# Substitutions in a minibinder against a 4-oxalocrotonate tautomerase-like protein

The target is a 4-oxalocrotonate tautomerase-like domain-containing protein from Actinomycetota.

Target sequence: MPMIRLTAPAGSLTEEGRHGVQRELAAVLLRWEGAPDTAFFRGQAWSYLVELPEGAQVTAEDEEPRFLVEVTVPQSALSQRRKSGLVEEVTRAVLGAAGLGAEGALRVWVLVHEQPDGTWGAGGSVVRYADLVALAKEQRADA

Starting binder sequence: SNEARKKVIEESIAELKKIIKEYKGDTKELKKKLKKILKLYKEKGASANVLWYIRQLADKMADIVAEQPELEKRINKLGYAMDKLL

The predicted pose of the binder on its target:
């Protein structure tokens, strides 16, 4: 049940990148979270693109594009090692979608938000991390 | 494959035993996690679920030894090897 949101200024992504980045980020997130690659768990990895209108993003220094990625996962879903791997791979995906090389990496922030256990509502019910682990275990056994 | 998962698990167990001997801090939690890894492997084999749980335990062990970065890196290498089979 992870979620990823990319906030980018309008015009900052290439046409090809704009059409593909959401799917790429969802796949990257699912892989690092480590849920089974099933139709159910693919459907629970949500990816949003929020494009900002002209002038809605600046820095204190300039108006050059900045890319904000917010990842929300259940508490305990990601180890420190896997957070590091996720951040690295997400940064590369965003740079690729923006037509930027590695020199643009400082233009990308990736924030990992851990949702406290018992605070994630889905389908009208609170879902606990243990419920997700049990379901993932069941689907790995069926695989 | 099950054979590939068995190999990675067995190599990881051997490496984790060595790392516990080299860790200069409190090994109580490390030994507890290694005992759980051994029990999982012995009782349930090398299924994808077992590999997933072993990786989770190994990642927690890496956090415990992080003050000795060389040990953390060695456990992280095991985590990346396990990722390839998940």
């Amino acid at each position: 049940m992870p979620m990823i949101r990319l906030t980018a200024p309008a015009g900052s992504l290439t046409e090809e990148g704009r059409h593909g980045v959401q799917r790429e980020l969802a796949a990257v997130l699912l892989r690092w979270e480590g849920a089974p690659d099933t139709a159910f768990f693919r459907g629970q990895a949500w990816s949003y693109l929020v494009e900002l209108p002209e002038g809605a993003q600046v820095t204190a220094e300039d108006e050059e594009p900045r890319f904000l990625v917010e990842v929300t996962v259940p508490q305990s879903a990601l180890s420190q090692r896997r957070k590091s791997g996720l951040v690295e791979e997400v940064t590369r995906a965003v740079l690729g979608a923006a037509g930027l090389g590695a020199e643009g990496a400082l233009r990308v922030w990736v924030l990992v938000h851990e949702q406290p256990d018992g605070t994630w509502g889905a389908g009208g019910s609170v879902v606990r991390y243990a419920d997700l682990v049990a379901l993932a275990k069941e689907q790995r056994a069926d695989a | 494959s099950n054979e590939a998962r068995k190999k990675v698990i067995e190599e990881s167990i051997a490496e984790l035993k060595k790392i516990i001997k080299e860790y200069k801090g409190d090994t109580k939690e490390l030994k507890k996690k290694l005992k759980k890894i051994l029990k999982l492997y012995k009782e349930k084999g090398a299924s994808a679920n077992v590999l997933w749980y072993i990786r989770q335990l190994a990642d927690k062990m890496a956090d415990i030894v992080a003050e000795q970065p060389e040990l953390e890196k060695r456990i992280n290498k095991l985590g990346y090897a396990m990722d390839k089979l998940l």

All structures and outcomes are computed rather than measured, with each effect judged by comparing predicted interfaces.

## Asparagine 2 to arginine and arginine 55 to isoleucine

Together, these substitutions in the starting binder are predicted to be very helpful. Arg55, on binder helix 3, lies against target Arg82 and close to target Arg81, crowding positive charges together. Ile55 only grazes these arginines, and position 2 makes no lasting contact before or after.

Binder Trp52 trades target Val133 for Gly34 and Arg82, binder Asp59 settles against target Arg81, and binder Gln56 loses its hydrogen bond to target Arg82. Relief of repulsion is a likely explanation, although the pairing leaves the credit uncertain. This variant becomes the template, the best design so far, on which further substitutions are made.

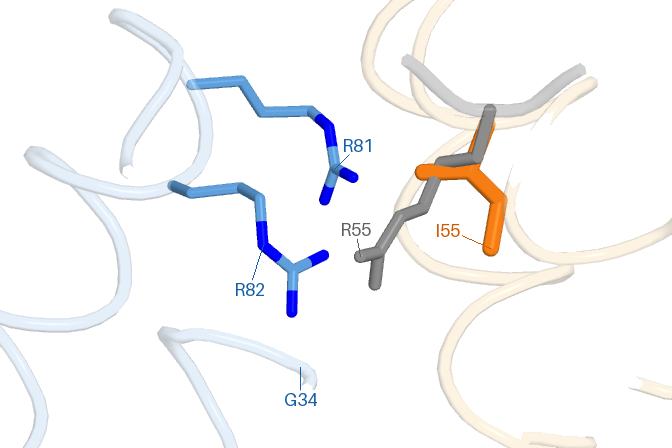
Arginine 55 to isoleucine near target Gly34, Arg81 and Arg82, with the old side chain gray, the new one orange and target residues blue. These views use one predicted model apiece and draw its polar contacts as dashes; the description keeps to bonds found in a majority of the models.

## Isoleucine 55 to phenylalanine and glycine 79 to asparagine

The variant with Phe55 and Asn79 is predicted to be very harmful to binding. In the template, binder Ile55 and Gly79, the latter on helix 4, both brush target Arg81. The variant cannot be placed reliably on the target, so there are no new contacts to interpret. Added bulk may crowd this arginine from either position. The template is unchanged.

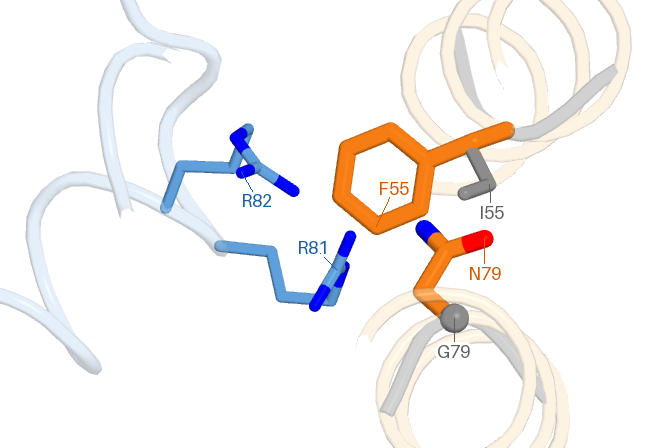
Isoleucine 55 to phenylalanine and glycine 79 to asparagine, overlaid on the template's pose beside target Arg81 and Arg82.

## Asparagine 49 to valine and glutamine 56 to methionine

Introducing Val49 with Met56 is predicted to be strongly harmful. Binder Asn49 hydrogen-bonds to target Arg140 and to the backbone of target Lys137. Valine still rests against both, but its side chain cannot form these bonds. Met56 gives up a faint contact with target Arg82.

Binder Ala48 also leaves target Arg140, and binder Trp52 shifts from target Gly34 and Arg82 back to Val133. These losses seem to outweigh a new hydrogen bond from binder Arg5 to the backbone of target Ala143. Neither substitution is kept.

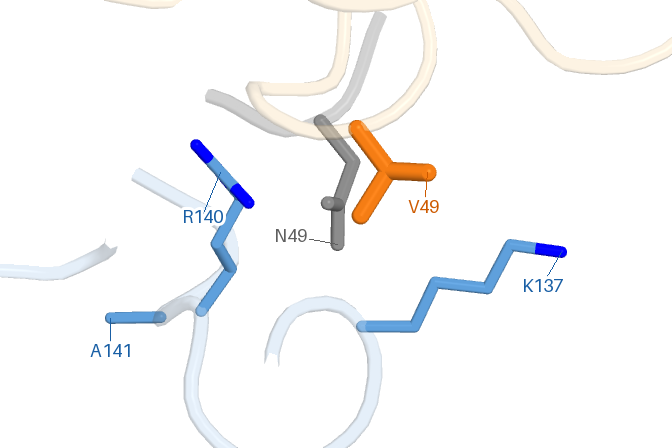
Asparagine 49 to valine, with target Lys137, Arg140 and Ala141.

## Leucine 86 to glycine

Glycine at the binder's last position is predicted to be very harmful. Neither residue touches the target consistently in this comparison, yet binder Asn49 loses its hydrogen bond to target Arg140. The contacts hardly explain so large an effect, though a flexible glycine might loosen the end of helix 4. Leu86 stays.

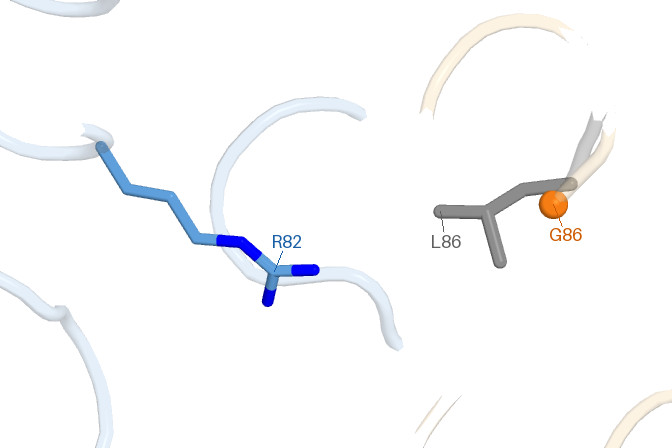
Leucine 86 to glycine, shown with target Arg82.

## Tyrosine 53 to aspartate

Aspartate at this helix 3 position is predicted to be helpful. Binder Tyr53 makes only glancing contact with target Lys137, whereas Asp53 forms a salt bridge with it. No other contact changes, so the gain probably comes from meeting the lysine's positive charge with a carboxylate. Asp53 joins Arg2 and Ile55 in the template.

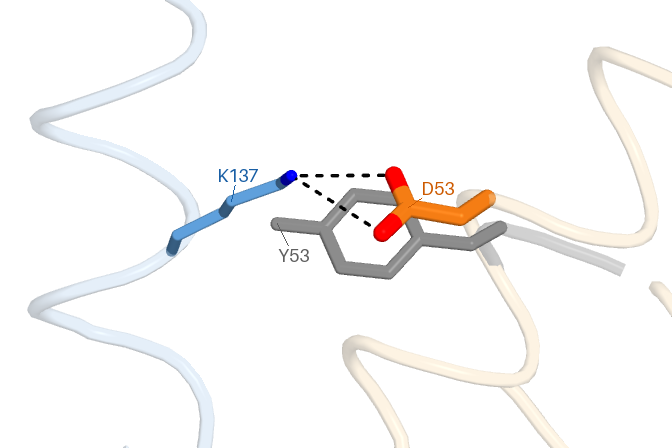
Tyrosine 53 to aspartate, beside target Lys137.

## Tryptophan 52 to tyrosine and glycine 79 to leucine

A strongly harmful effect is predicted for Tyr52 combined with Leu79. The broad indole of binder Trp52 spans target Glu33, Gly34, Arg82 and Arg140, while the smaller tyrosine retains only Gly34 and Arg140. Leu79 presses against target Arg81, and neighbouring binder Tyr80 loses its packing with target Trp32 and Arg81.

Reduced coverage, crowding or both could be responsible. New links from binder Arg2 and Ser47 to target Asp142 and Ala143, respectively, do not compensate, and the variant is dropped.

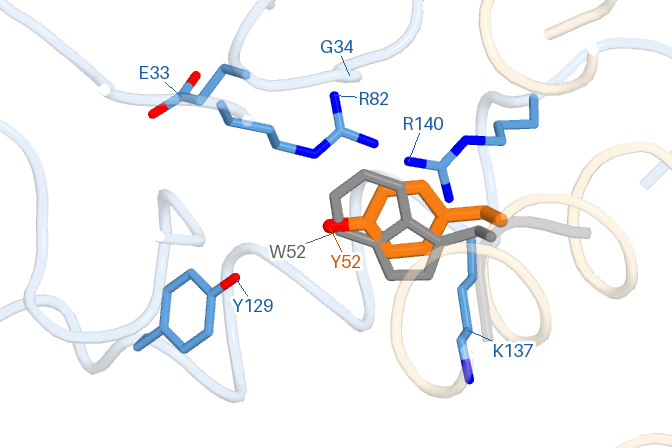
Tryptophan 52 to tyrosine among target Glu33, Gly34, Arg82, Tyr129, Lys137 and Arg140.

## Isoleucine 55 to leucine

Exchanging Ile55 for its isomer is predicted to be harmful. Both side chains merely skim target Arg81 and Arg82, so the contacts do not account for the difference. The position may be sensitive to where the side chain branches. The template keeps isoleucine.

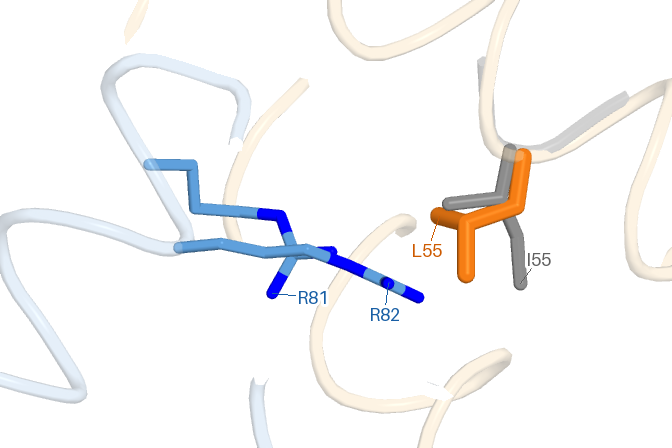
Isoleucine 55 to leucine, next to target Arg81 and Arg82.

## Serine 47 to asparagine and isoleucine 55 to arginine

Pairing Asn47 with Arg55 is predicted to be harmful. Position 47, in a binder loop, has no persistent target contact in either form. Arg55 again places positive charge beside target Arg81 and Arg82. Binder Gln56 regains its hydrogen bond to Arg82, but binder Asp83 loses its salt bridge to that residue. This fits the repulsion inferred earlier, although Asn47 may contribute. Neither substitution is adopted.

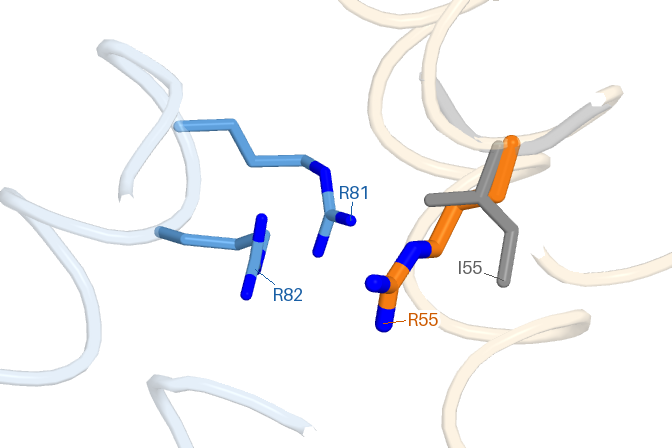
Isoleucine 55 to arginine, next to target Arg81 and Arg82.

## Glycine 79 to glutamine and tyrosine 80 to tryptophan

These adjacent helix 4 substitutions are predicted to be very harmful. Binder Tyr80 lies against target Trp32 and Arg81 and hydrogen-bonds to the arginine's backbone. Trp80 keeps only the Trp32 contact, while Gln79 now leans on Arg81. As with leucine, a side chain at binder position 79 may displace its aromatic neighbour, but the larger ring could also be at fault. The template stands.

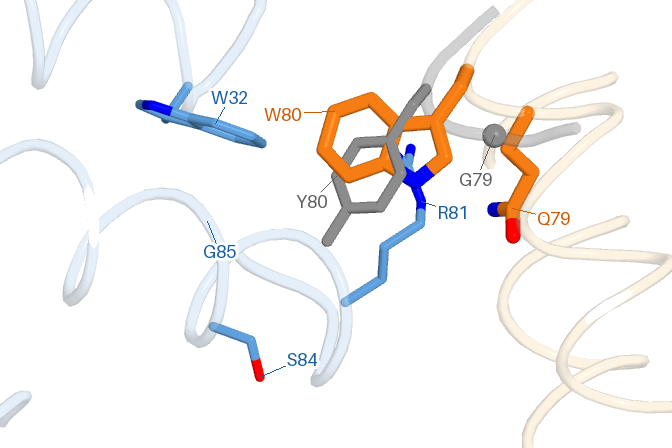
Tyrosine 80 to tryptophan and glycine 79 to glutamine, with target Trp32, Arg81, Ser84 and Gly85.

## Alanine 48 to glycine and tyrosine 80 to phenylalanine

Gly48 with Phe80 is predicted to be harmless, leaving the design about level with the template. Binder position 48 exchanges its packing against target Arg140 for a hydrogen bond between its backbone and that of target Asp142. Phe80 still contacts target Trp32 and Arg81 but lacks the hydroxyl that bonds to the Arg81 backbone.

Binder Arg2 gains a salt bridge to target Asp142, and binder Ser47 and Asn49 reach target Ala143. Gains and losses may cancel, or each may matter little. The pair is not carried forward.

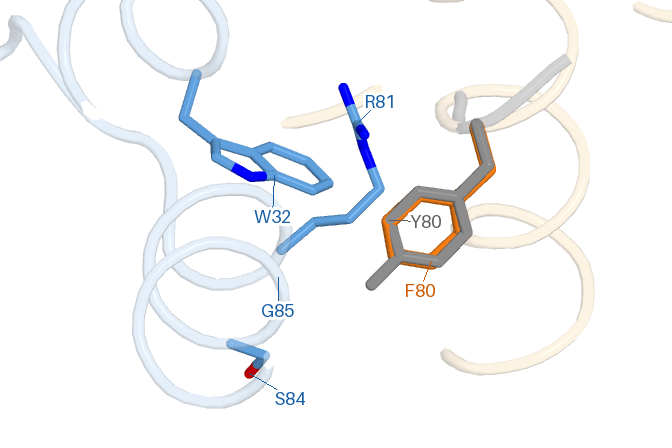
Tyrosine 80 to phenylalanine, with target Trp32, Arg81, Ser84 and Gly85.

## Asparagine 49 to leucine and asparagine 76 to tryptophan

The combination of Leu49 and Trp76 is predicted to be harmful. Leu49 loses the asparagine's hydrogen bonds and scarcely reaches target Lys137 and Arg140, and the salt bridge from binder Asp53 to Lys137 disappears. On helix 4, Trp76 covers target Gln80, Arg81 and Ser84, where Asn76 meets only Arg81. The wider packing apparently cannot replace the lost polar interactions, and the template is retained.

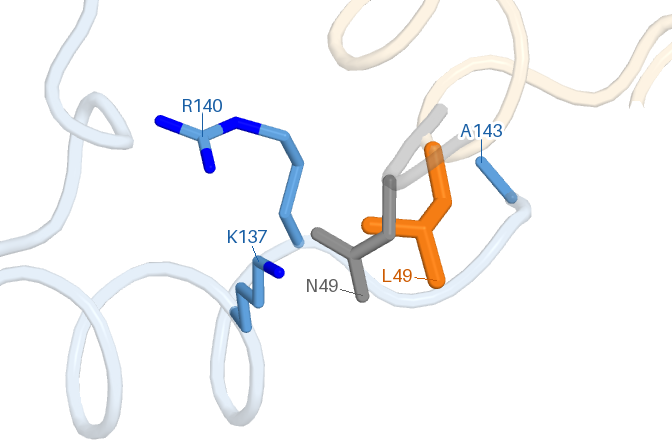
Asparagine 49 to leucine, with target Lys137, Arg140 and Ala143.

## Aspartate 59 to glutamate

Lengthening this helix 3 acid is predicted to be harmful. Binder Asp59 hydrogen-bonds to target Ser79, forms a salt bridge with target Arg81 and sits snugly against both. Glu59 preserves everything except the packing against Arg81. Since the charge is the same, the extra methylene probably makes for a poorer fit. Asp59 stays.

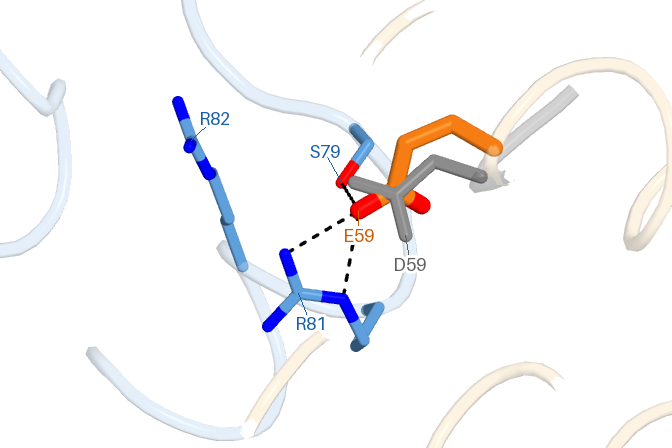
Aspartate 59 to glutamate, near target Ser79, Arg81 and Arg82.

## Asparagine 49 to phenylalanine and aspartate 59 to leucine

Placing Phe49 and Leu59 on helix 3 is predicted to be severely harmful. No dependable binding arrangement emerges, so their contacts are unknown. Neither hydrophobic side chain can supply the template's polar bonds, from Asn49 to target Lys137 and Arg140 and from Asp59 to target Ser79 and Arg81. The helix plausibly loses its anchoring at both patches, and the variant is set aside.

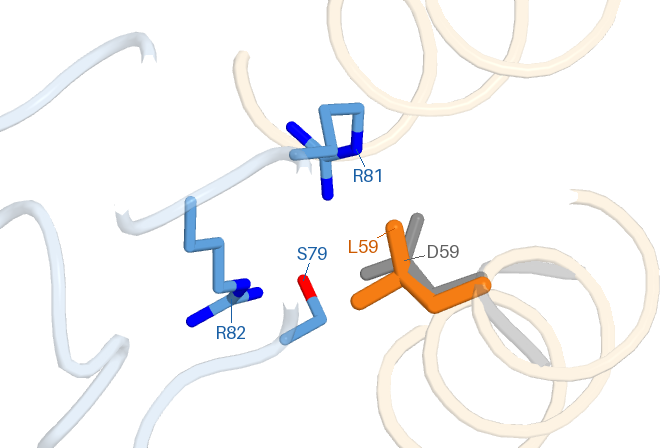
Aspartate 59 to leucine, overlaid on the template's pose near target Ser79, Arg81 and Arg82.

## Tyrosine 80 to glutamine

Glutamine at binder position 80 is predicted to be harmless, with no clear change. It only brushes target Arg81, giving up the tyrosine's hydrogen bond and its packing with target Trp32 and Arg81. Those contacts therefore seem dispensable, which suggests that their loss alone does not explain the earlier Leu79 and Gln79 variants. With no gain on offer, the template keeps Tyr80.

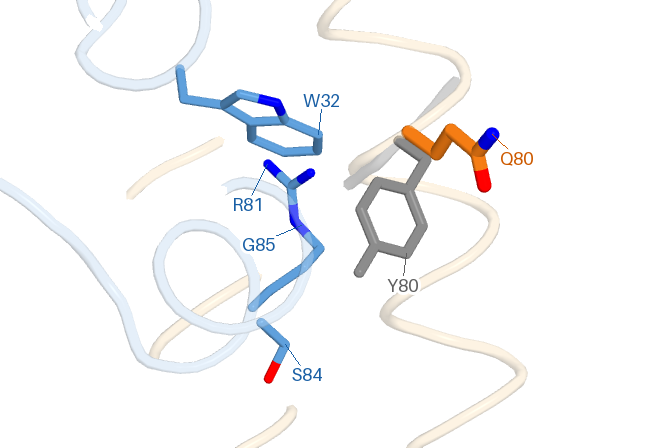
Tyrosine 80 to glutamine, with target Trp32, Arg81, Ser84 and Gly85.

## Asparagine 49 to glutamine and aspartate 59 to glutamate

Extending both side chains by a methylene is predicted to be very harmful. Gln49 still hydrogen-bonds to target Arg140 but no longer to the backbone of target Lys137, and binder Asp53 loses its salt bridge to that lysine. Glu59 again keeps its polar bonds without packing against target Arg81. The penalty exceeds that of Glu59 alone, suggesting that length matters at position 49 too. Both substitutions are discarded.

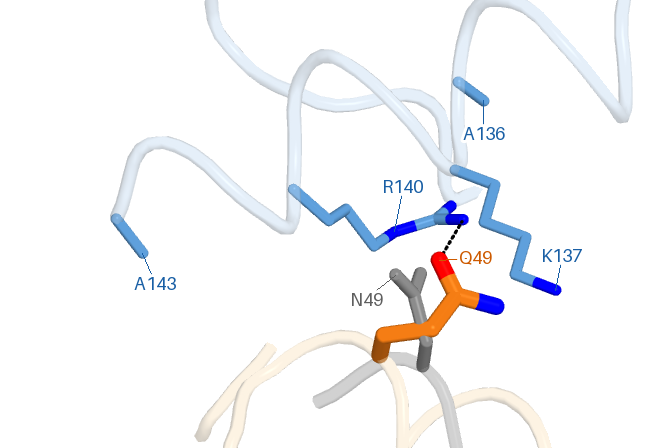
Asparagine 49 to glutamine, with target Ala136, Lys137, Arg140 and Ala143.

## Tyrosine 80 to phenylalanine

On its own, Phe80 is predicted to be harmless and essentially neutral. The ring stays against target Trp32 and Arg81, while the hydrogen bond to the Arg81 backbone is lost. Binder Arg2 and Arg5 come into contact with target Asp142, Arg2 through a salt bridge. The hydroxyl again appears to add little, and the template remains as it is.

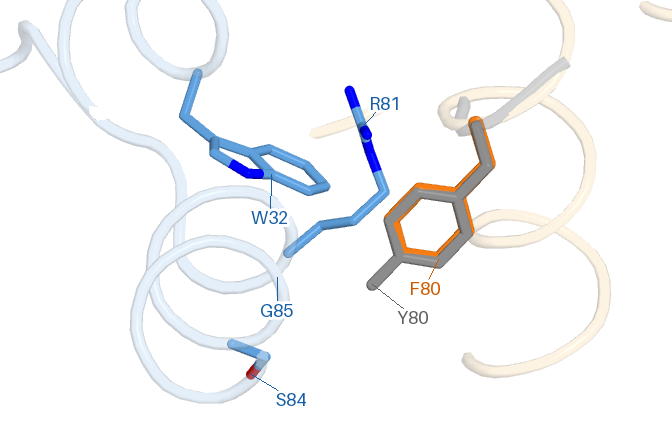
Tyrosine 80 to phenylalanine, beside target Trp32, Arg81, Ser84 and Gly85.

## Aspartate 59 to glutamate and tyrosine 80 to aspartate

A harmful effect is predicted for Glu59 together with Asp80. Glu59 forms salt bridges with target Arg81 and Arg82 but loses its close packing with Arg81. Asp80 replaces the tyrosine's contacts with a salt bridge to target Arg81, and binder Arg2 pairs with target Asp142. The outcome resembles that of Glu59 alone, so extra charge pairs do not appear to repair the fit. The variant is not kept.

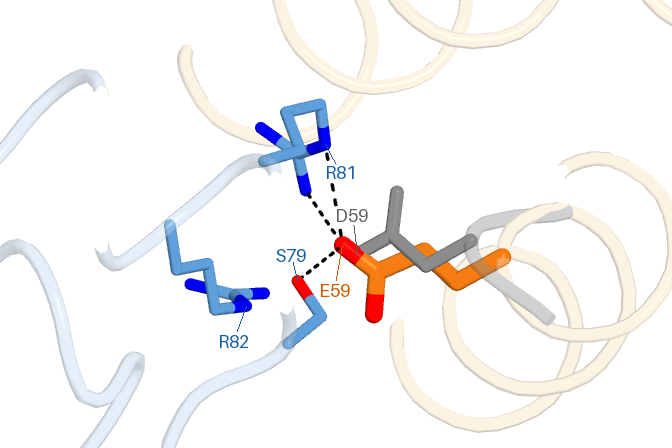
Aspartate 59 to glutamate, beside target Ser79, Arg81 and Arg82.

## The final design and what the target favors

The best design carries asparagine 2 to arginine, tyrosine 53 to aspartate and arginine 55 to isoleucine. Relative to the start, this set is predicted to be very helpful, and the interface is modelled with confidence.

Final binder sequence: SREARKKVIEESIAELKKIIKEYKGDTKELKKKLKKILKLYKEKGASANVLWDIIQLADKMADIVAEQPELEKRINKLGYAMDKLL

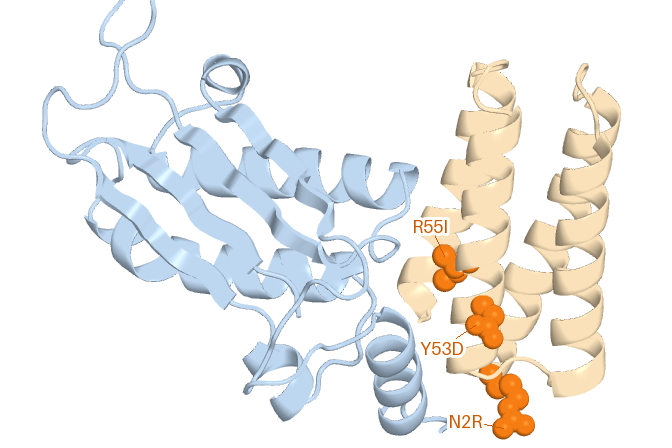
The whole final complex, with the target pale blue, the binder pale orange and side chains that differ from the start as orange spheres.

The predictions favor a binder whose helices 3 and 4 meet the target's positive patches with short polar side chains. At target Arg81 and Arg82, binder Asp59 and Asp83 supply negative charge, with aspartate preferred to glutamate at 59. At target Lys137 and Arg140, binder Asn49 provides hydrogen bonds and Asp53 pairs with the lysine. The large aromatic ring of binder Trp52 bridges the patches, although both it and Asn49 are tested only in paired substitutions.

Around this core, the predictions favor isoleucine at binder position 55 and leucine at 86, which rests on target Gly34 in the final complex. Glycine is the safest choice at binder position 79, since every pair that enlarges it fares much worse, whereas position 80 tolerates phenylalanine or glutamine. They weigh against positive charge beside target Arg81 and Arg82, and against longer or hydrophobic side chains at binder positions 49 and 59.